Mutating a nanobody against a DUF892 family protein

The starting design is a nanobody that sits against a helical face of its target, a DUF892 family protein from Alphaproteobacteria, mainly through its CDR2 and CDR3 loops. All structures here are modelled, so every effect on binding is a prediction, not a measurement.

Target sequence: MTDLEDRLERFETLTAECELITQLATDSTKREFYLKLAEQCRQLAVDLRQEIATKADATKTAATKAAA

Starting nanobody: QVQLQESGGGLVQAGGSLRLSCAASGRTSRIGAMGWFRQAPGKEREFVATITWILGATYYTDSVKGRFTISRDNAKNTVYLQMNSLKPDDTAVYYCAALRRLSVEIFEPEAYDYWGQGTQVTVSS

Backbone model:
């Protein structure tokens, strides 16, 4: 759980770095590269956020079942 | 929740060099960028240089380009400012700063969440 959350935070930071480089870049090739990388990192963060939510639900379900 | 401690300031002759260090401690996992601002007597705090945390992209104010170099030691959570070819106009208190959320406002002191206490740099002619 903490490992996934740390990875998510890192991907979110990386996405923000790519977006900043894109916004400040004067070279169109560099701009396109970091824009594409930002999109990929953003999608990975979405997938990881869903995985964290899924595992949280599974943990909650297991704990409820054990208490019963 | 981040503490910043500067070191390396002092008195130096024009044309000389100094290296500033800024060590970050506490909850450093949320840092997006770290950088340096400076404030001369009677002036507003101005942007000098910043480096982004993961990719290490560097940005400098025009008056220091080619003379100052910002770098980062990831293992030590420390940022350095190598200042070469110093001029009397570089005389100021230099502040280390850290920013959590990256944006194009990275050049504005108002965007930075954490600040060091400052270190004096004095360049004599």
């Amino acid at each position: 759980m903490t490992d996934l959350e740390d990875r998510l935070e890192r991907f979110e930071t990386l996405t923000a770095e790519c977006e900043l480089i894109t916004q400040l870049a004067t070279d169109s090739t560099k701009r396109e590269f970091y824009l594409k990388l930002a999109e990929q990192c953003r999608q990975l963060a979405v997938d990881l956020r869903q995985e964290i939510a899924t595992k949280a639900d599974a943990t909650k379900t297991a704990a409820t079942k054990a208490a019963a | 929740q981040v503490q910043l401690q500067e070191s390396g300031g002092g008195l130096v002759q024009a044309g000389g060099s100094l290296r500033l260090s800024c060590a970050a401690s506490g909850r450093t996992s949320r840092i997006g960028a770290m950088g340096w601002f400076r404030q001369a007597p009677g002036k507003e705090r101005e942007f000098v240089a910043t480096i982004t945390w993961i990719l290490g992209a560097t940005y400098y104010t025009d008056s220091v380009k080619g003379r100052f170099t910002i770098s980062r030691d990831n293992a030590k959570n420390t940022v350095y400012l190598q200042m070469n070819s110093l001029k009397p106009d570089d005389t100021a208190v230099y502040y280390c700063a850290a920013l959590r959320r990256l944006s194009v406002e990275i050049f504005e002191p108002e965007a930075y969440d954490y600040w060091g206490q400052g270190t004096q740099v004095t360049v004599s002619s």

Numbering runs sequentially along each chain and follows no antibody scheme. The target's Glu17 takes hydrogen bonds from the binder's Thr52 and from the backbone of Trp53, Ile54 and Leu55. Around it, the binder's Ile54, Leu55, Ala57, Tyr59, Leu102 and Phe107 cover a nonpolar strip that includes target Leu14, Leu20, Ile21 and Leu24. In CDR1, Arg30 forms a salt bridge with target Glu9. This design is the current lead until a step improves on it, and all mutations are in the binder.

The first step, Thr52 to Lys, gives a large predicted loss. Threonine packs against target Glu17 and hydrogen-bonds to it, whereas the lysine variant has no reliable placement. Lysine complements glutamate in charge, but is probably too long for this close contact.

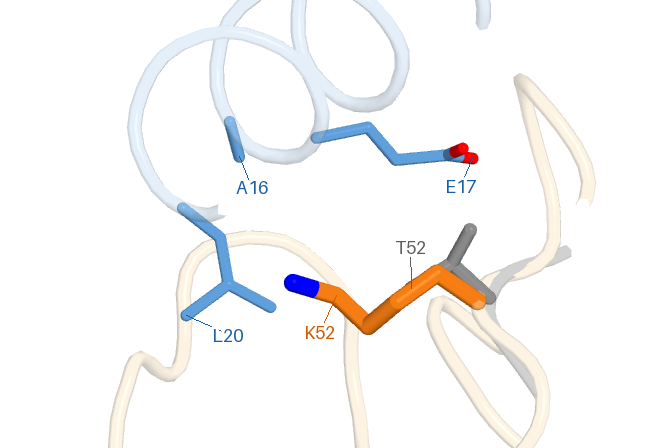
Thr52 to Lys is overlaid on the earlier pose, with the old side chain gray, the new one orange, and target Ala16, Glu17 and Leu20 blue. Throughout, dashed lines are the polar contacts of just the one model drawn; a bond that most other predictions lack is treated as absent in the text.

Gly32 to Asn with Ile54 to Leu is predicted to be tolerated, with no real change. Position 32 still only grazes the target. Leu54 keeps the backbone hydrogen bond and the packing against target Thr13 and Leu14, but not that against Arg10 and Glu17, and binder Arg30 loses its salt bridge. Neither mutation is kept.

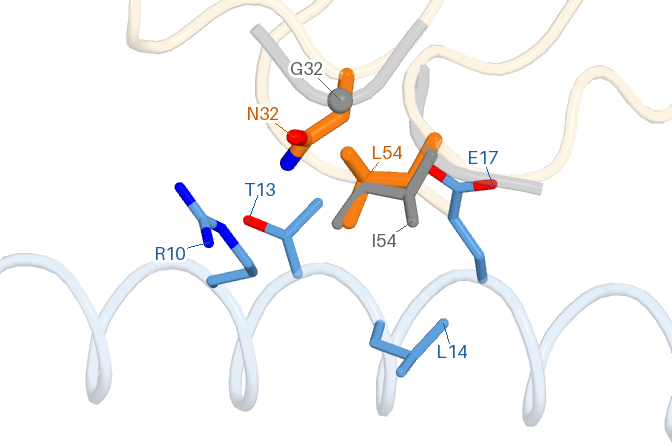
Ile54 to Leu and Gly32 to Asn appear with target Arg10, Thr13, Leu14 and Glu17.

Ile54 to Arg also leaves predicted binding about level. The nanobody shifts, however, and arginine makes no lasting contact in place of isoleucine's packing. The result therefore says little about arginine's fit at the original site, and Ile54 stays.

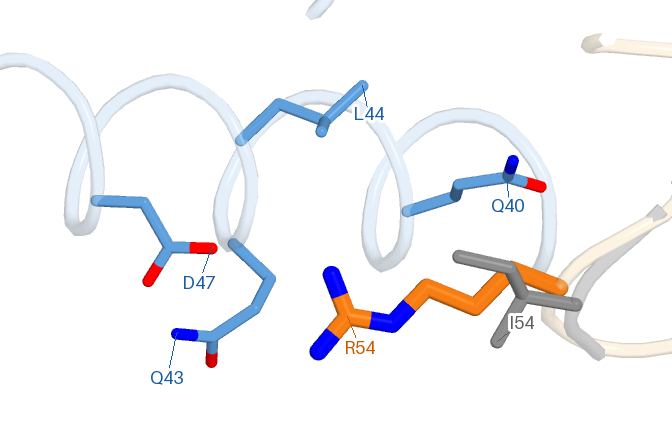
Ile54 to Arg is shown near target Gln40, Gln43, Leu44 and Asp47, with the old binder overlaid on the new pose.

With Tyr59 to Lys and Ser103 to Ile, the modelled interaction gets weaker. In the current lead, Tyr59 rests on target Leu24 and Ser103 brushes Leu20, while the variant's position is uncertain. Putting a charge against leucine is a plausible cost, though the two mutations cannot be separated.

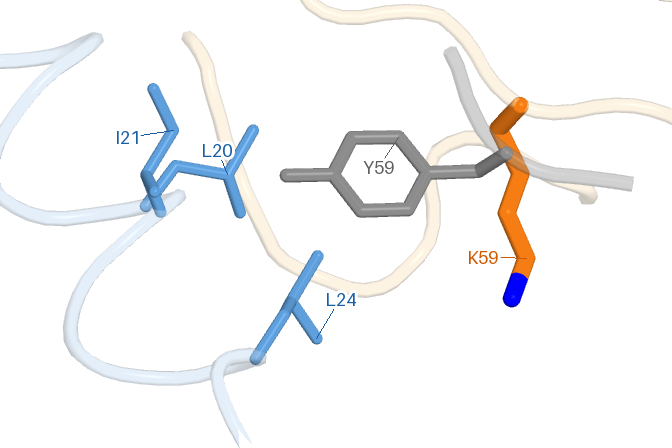
Tyr59 to Lys is shown beside target Leu20, Ile21 and Leu24.

Leu55 to Arg with Leu102 to Tyr is predicted to be severely damaging. Leu55 had covered target Leu14, Glu17 and Ile21, and Leu102 had covered Ala16, Glu17 and Leu20. No dependable pose remains. Arginine may be hard to bury between nonpolar residues, but its effect is not isolated.

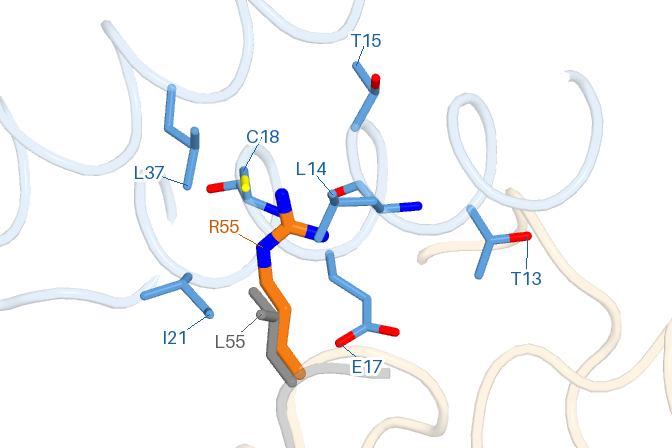
Leu55 to Arg is overlaid on the earlier pose near target Leu14, Glu17, Cys18 and Ile21.

Leu55 to Ile with Tyr59 to Trp brings a predicted gain. Ile55 retains leucine's contacts and adds target Tyr34, while Trp59 extends from target Leu24 across Leu20 and Ile21. The reshaped aliphatic chain and the broader ring both seem to cover the nonpolar surface more fully, and either could be responsible. This variant becomes the current lead.

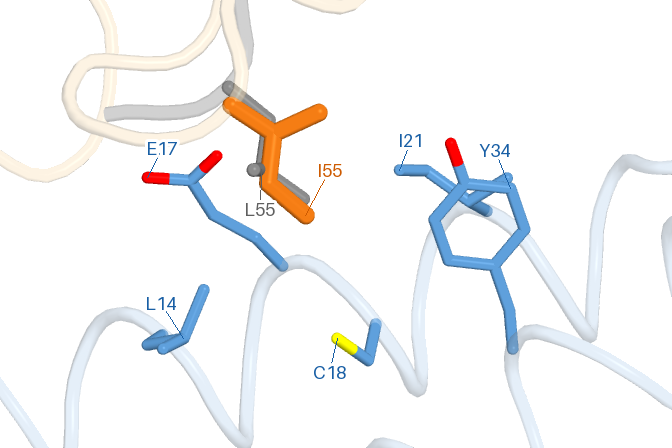
Leu55 to Ile appears among target Leu14, Glu17, Cys18, Ile21 and Tyr34.

Trp53 to Tyr with Ile54 to Asn is computed to be highly unfavorable. Both original residues bond to target Glu17 through the backbone, and Ile54 also lies against Arg10, Thr13 and Leu14. The variant cannot be placed with confidence, perhaps because polar asparagine replaces that packing poorly.

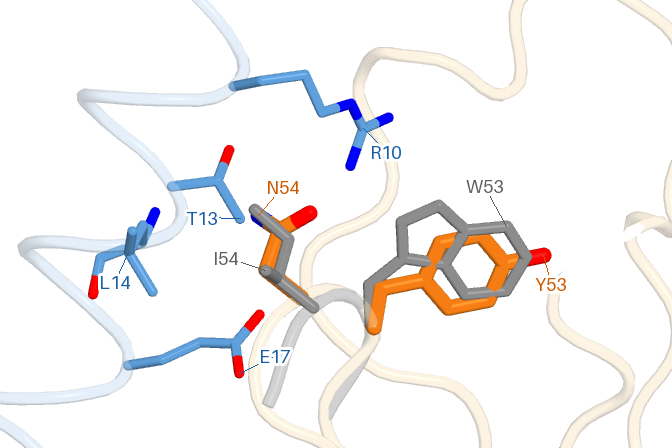
Ile54 to Asn and Trp53 to Tyr are overlaid on the earlier pose by target Arg10, Thr13, Leu14 and Glu17.

A variant carrying Ile54 to Val and Ile55 to Phe is predicted to bind worse. The two isoleucines share target Leu14 and Glu17, and their replacements yield no trustworthy pose. Shrinking one side chain while enlarging its neighbor may spoil the fit, even though both remain hydrophobic.

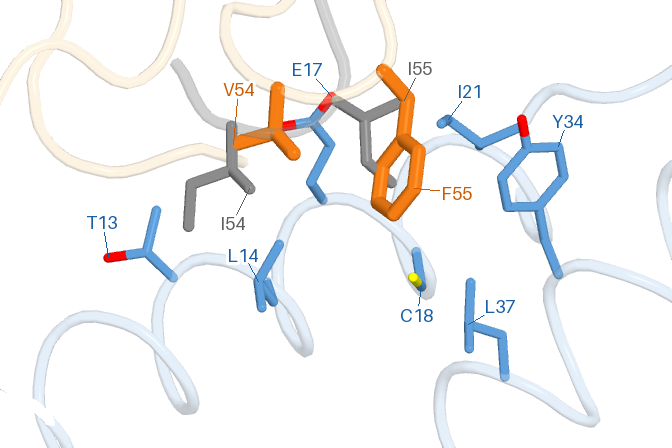
Ile55 to Phe and Ile54 to Val appear with target Thr13, Leu14, Glu17, Ile21 and Tyr34.

Gly32 to Arg with Trp59 to Val produces a predicted loss. Where glycine hardly met the target, Arg32 forms a salt bridge with Glu9 and both packs against and hydrogen-bonds to Thr13. Val59, however, only skims target Leu24. The loss of tryptophan's broad coverage appears to outweigh the new polar contacts.

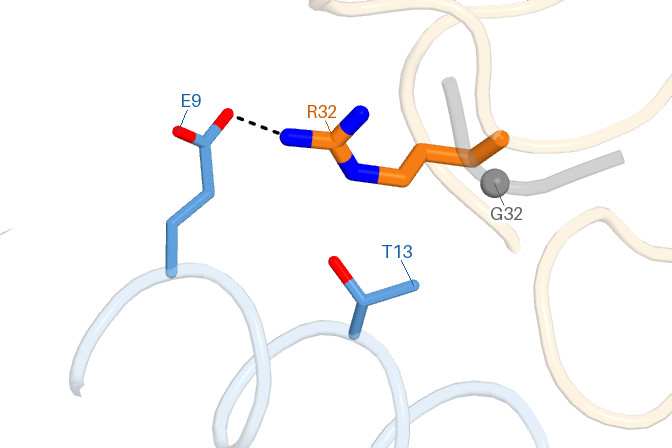
Gly32 to Arg is shown with target Glu9 and Thr13.

After Arg27 to Glu and Ser29 to Gly, the modelled interaction gets much weaker. Arg27 has no persistent target contact and Ser29 only brushes target Glu9, so direct contacts do not explain why the variant lacks a clear pose. Added negative charge or a looser CDR1 might contribute.

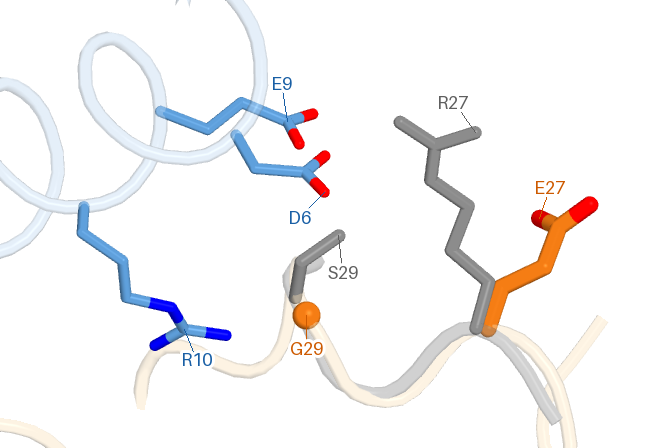
Ser29 to Gly and Arg27 to Glu are overlaid on the earlier pose near target Asp6, Glu9 and Arg10.

Pairing Ile55 to His with Ser103 to Met gives a large predicted loss. Ser103 has little contact to lose, whereas Ile55 nestles among target Leu14, Glu17, Ile21 and Tyr34. A polar ring there is the likelier problem, but with two mutations and no settled pose, this remains an inference.

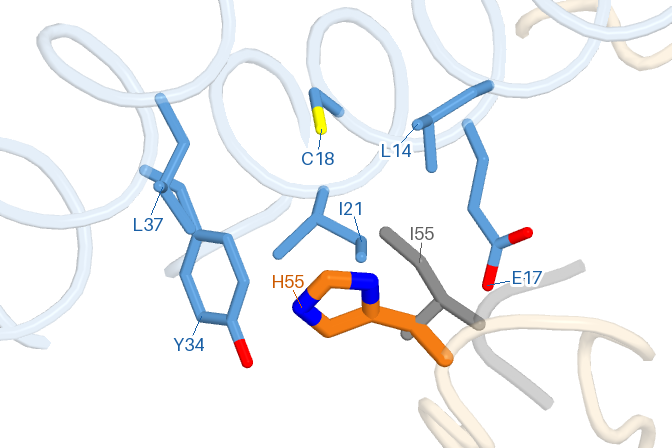
Ile55 to His appears among target Leu14, Glu17, Ile21 and Tyr34.

Ile55 to Glu alone is predicted to be damaging. Isoleucine's packing gives way to an uncertain pose. Glutamate would bring a charge into a largely nonpolar site beside the like-charged target Glu17, which probably accounts for the loss.

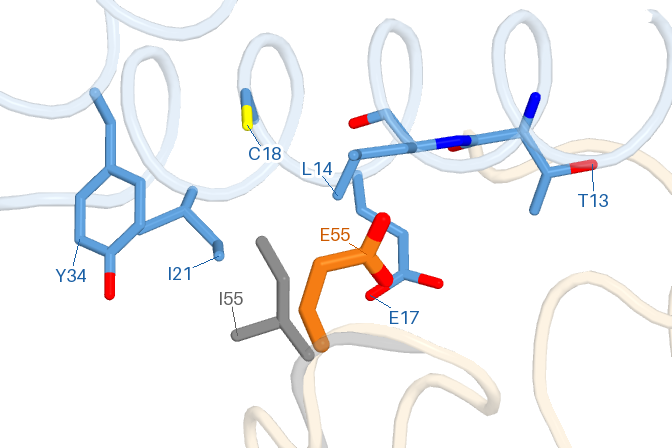
Ile55 to Glu is overlaid on the earlier pose among target Leu14, Glu17, Ile21 and Tyr34.

Arg30 to Lys with Ile31 to Met is computed to be strongly unfavorable. In the current lead these residues only graze target Glu9 and Thr13, respectively, yet the variant has no reliable placement. The contacts do not explain so large an effect from two conservative mutations.

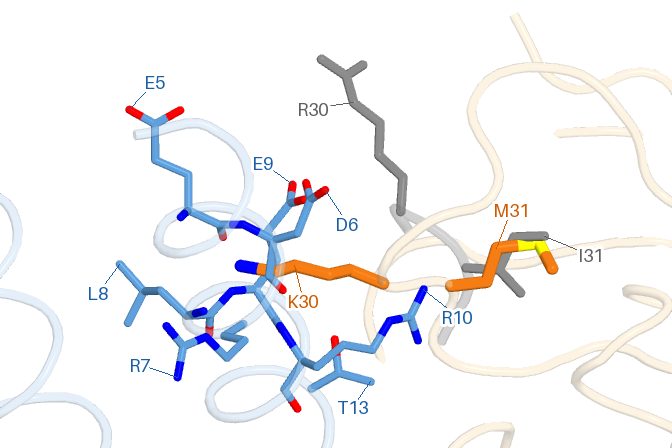
Arg30 to Lys and Ile31 to Met are overlaid on the earlier pose near target Asp6, Glu9, Arg10 and Thr13.

With Ile55 to Phe and Leu102 to His, the nanobody is predicted to bind worse. Phe55 keeps isoleucine's contacts and adds target Cys18, so the ring can fit. His102 gives up leucine's packing on target Ala16, Glu17 and Leu20, and merely brushes Glu12 and Ala16. That loss may dominate, even though binder Arg101 gains a salt bridge to Glu12 and contact with Thr13, and binder Val104 reaches Leu20.

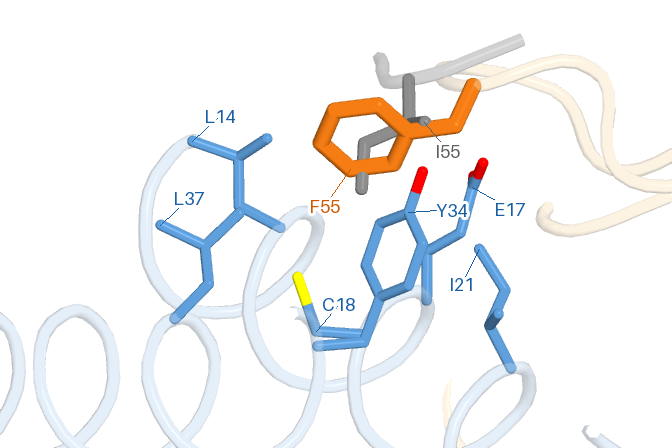
Ile55 to Phe is shown with target Leu14, Glu17, Cys18, Ile21 and Tyr34.

Arg27 to Ile with Trp59 to Phe makes the modelled interaction far weaker. No convincing pose emerges. The smaller ring may cover target Leu20, Ile21 and Leu24 less well than tryptophan. Arg27 could also matter indirectly, since both steps that replace it show large predicted losses.

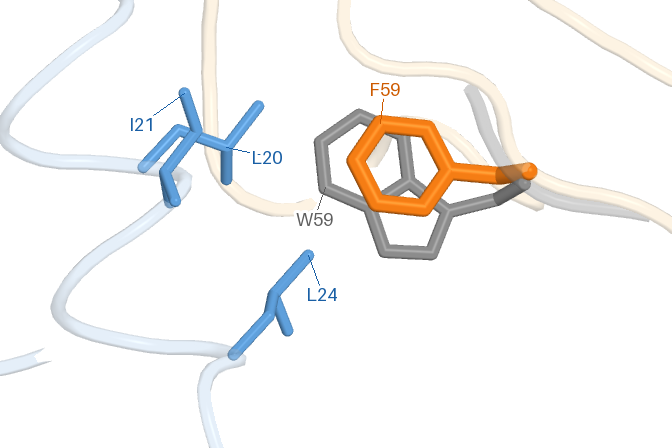
Trp59 to Phe is overlaid on the earlier pose beside target Leu20, Ile21 and Leu24.

Ile54 to Glu results in a predicted loss. Isoleucine lies across target Arg10, Thr13, Leu14 and Glu17, while the glutamate variant has no well-defined position. Repulsion from Glu17 and poorer packing plausibly outweigh any attraction to Arg10.

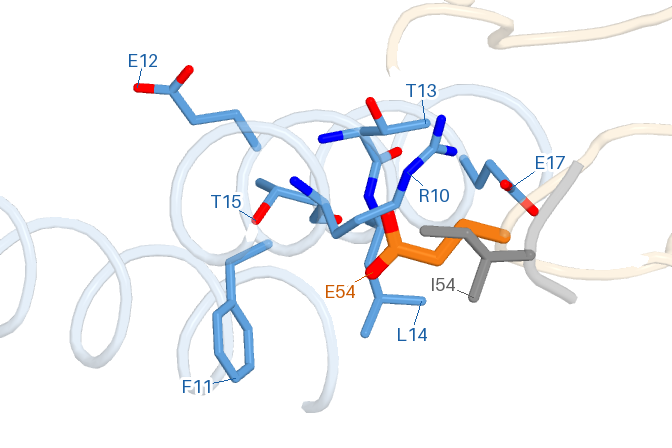
Ile54 to Glu is overlaid on the earlier pose by target Arg10, Thr13, Leu14 and Glu17.

Trp53 to Arg is predicted to be highly advantageous. Tryptophan's only steady contact was its backbone hydrogen bond to target Glu17. Arginine keeps this and adds a salt bridge to target Glu9 and a hydrogen bond to Thr13. Its long, charged side chain apparently reaches polar partners without sacrificing nonpolar packing. This variant is now the current lead.

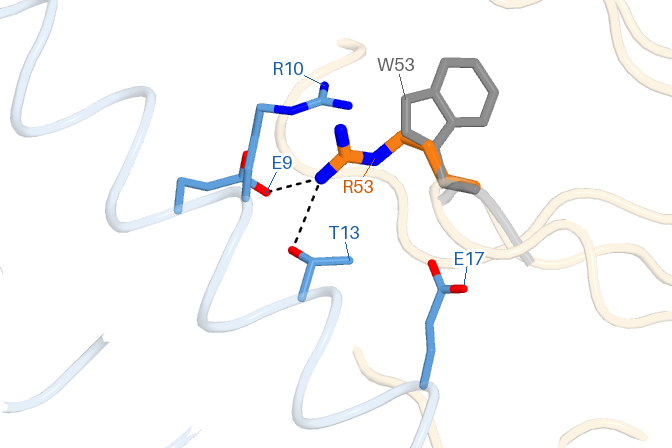
Trp53 to Arg appears with target Glu9, Arg10, Thr13 and Glu17.

Gly56 to Arg with Phe107 to Ile is computed to be unfavorable. Arg56, like glycine, scarcely meets target Glu17, and Ile107 loses phenylalanine's hold on target Leu24. Binder Ile55 picks up target Cys18, but this seems too little to compensate for the missing ring.

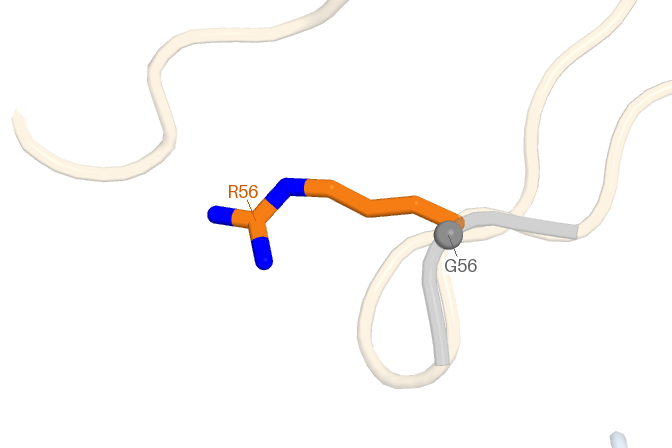
Gly56 to Arg is shown with no target residue close enough to draw.

Ile54 to Leu with Leu102 to Tyr yields a predicted gain, and both are kept. Leu54 stops packing against target Glu17 but retains its backbone bond there and its contacts with Arg10, Thr13 and Leu14. Tyr102 preserves leucine's packing and adds a hydrogen bond to Glu17, while binder Ile55 gains target Cys18. The new hydrogen bond is an appealing explanation, although neither mutation is tested alone.

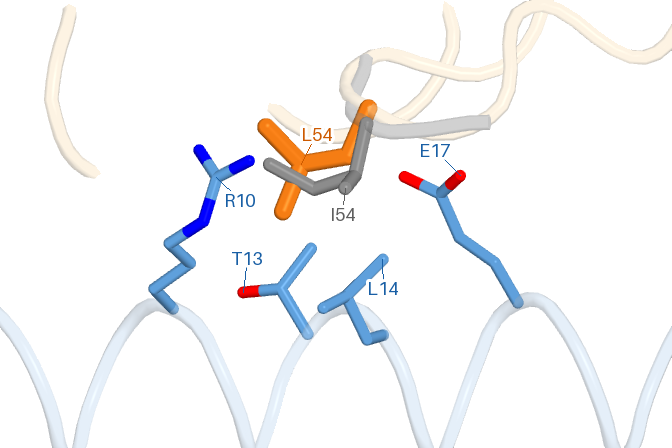
Ile54 to Leu is shown beside target Arg10, Thr13, Leu14 and Glu17.

The best design overall carries Trp53 to Arg, Ile54 to Leu, Leu55 to Ile, Tyr59 to Trp and Leu102 to Tyr. It is predicted to bind far better than the start, and its interface is modelled with confidence.

Final nanobody: QVQLQESGGGLVQAGGSLRLSCAASGRTSRIGAMGWFRQAPGKEREFVATITRLIGATWYTDSVKGRFTISRDNAKNTVYLQMNSLKPDDTAVYYCAALRRYSVEIFEPEAYDYWGQGTQVTVSS

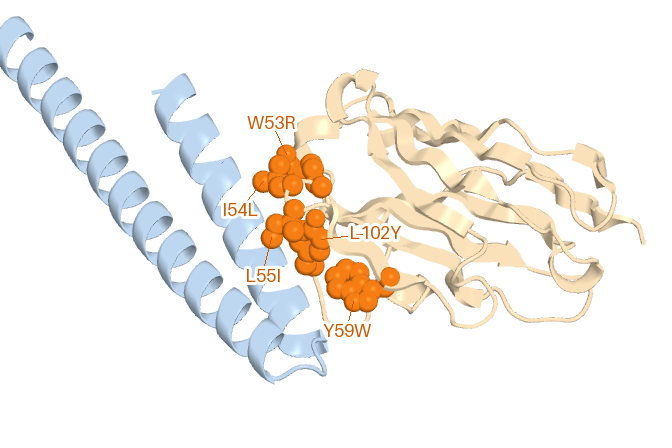
The whole final complex shows the target in pale blue and the binder in pale orange, with side chains that differ from the start as orange spheres.

Against this target, the predictions favor a binder that surrounds Glu17 with hydrogen bonds and covers the nonpolar strip beside it. The binder supplies those bonds through the compact Thr52, the backbone of residues 53 to 55, and Tyr102, which also packs against target Ala16 and Leu20. Arginine at binder position 53, reaching target Glu9 and Thr13, gives the clearest predicted gain from a single mutation.

For the strip, the predictions favor leucine or isoleucine at binder positions 54 and 55, a broad tryptophan at 59 over target Leu20, Ile21 and Leu24, and phenylalanine at 107 against Leu24. Binder Ala57 and Val104 also contact the target, but are never varied. The predictions argue against lysine at 52 and glutamate at 54 or 55. Paired mutations suggest, less firmly, avoiding other polar residues at 55, smaller side chains at 59 or 107, histidine at 102, and changes to the CDR1 stretch from 27 to 31. New polar contacts look most useful when the existing packing survives alongside them.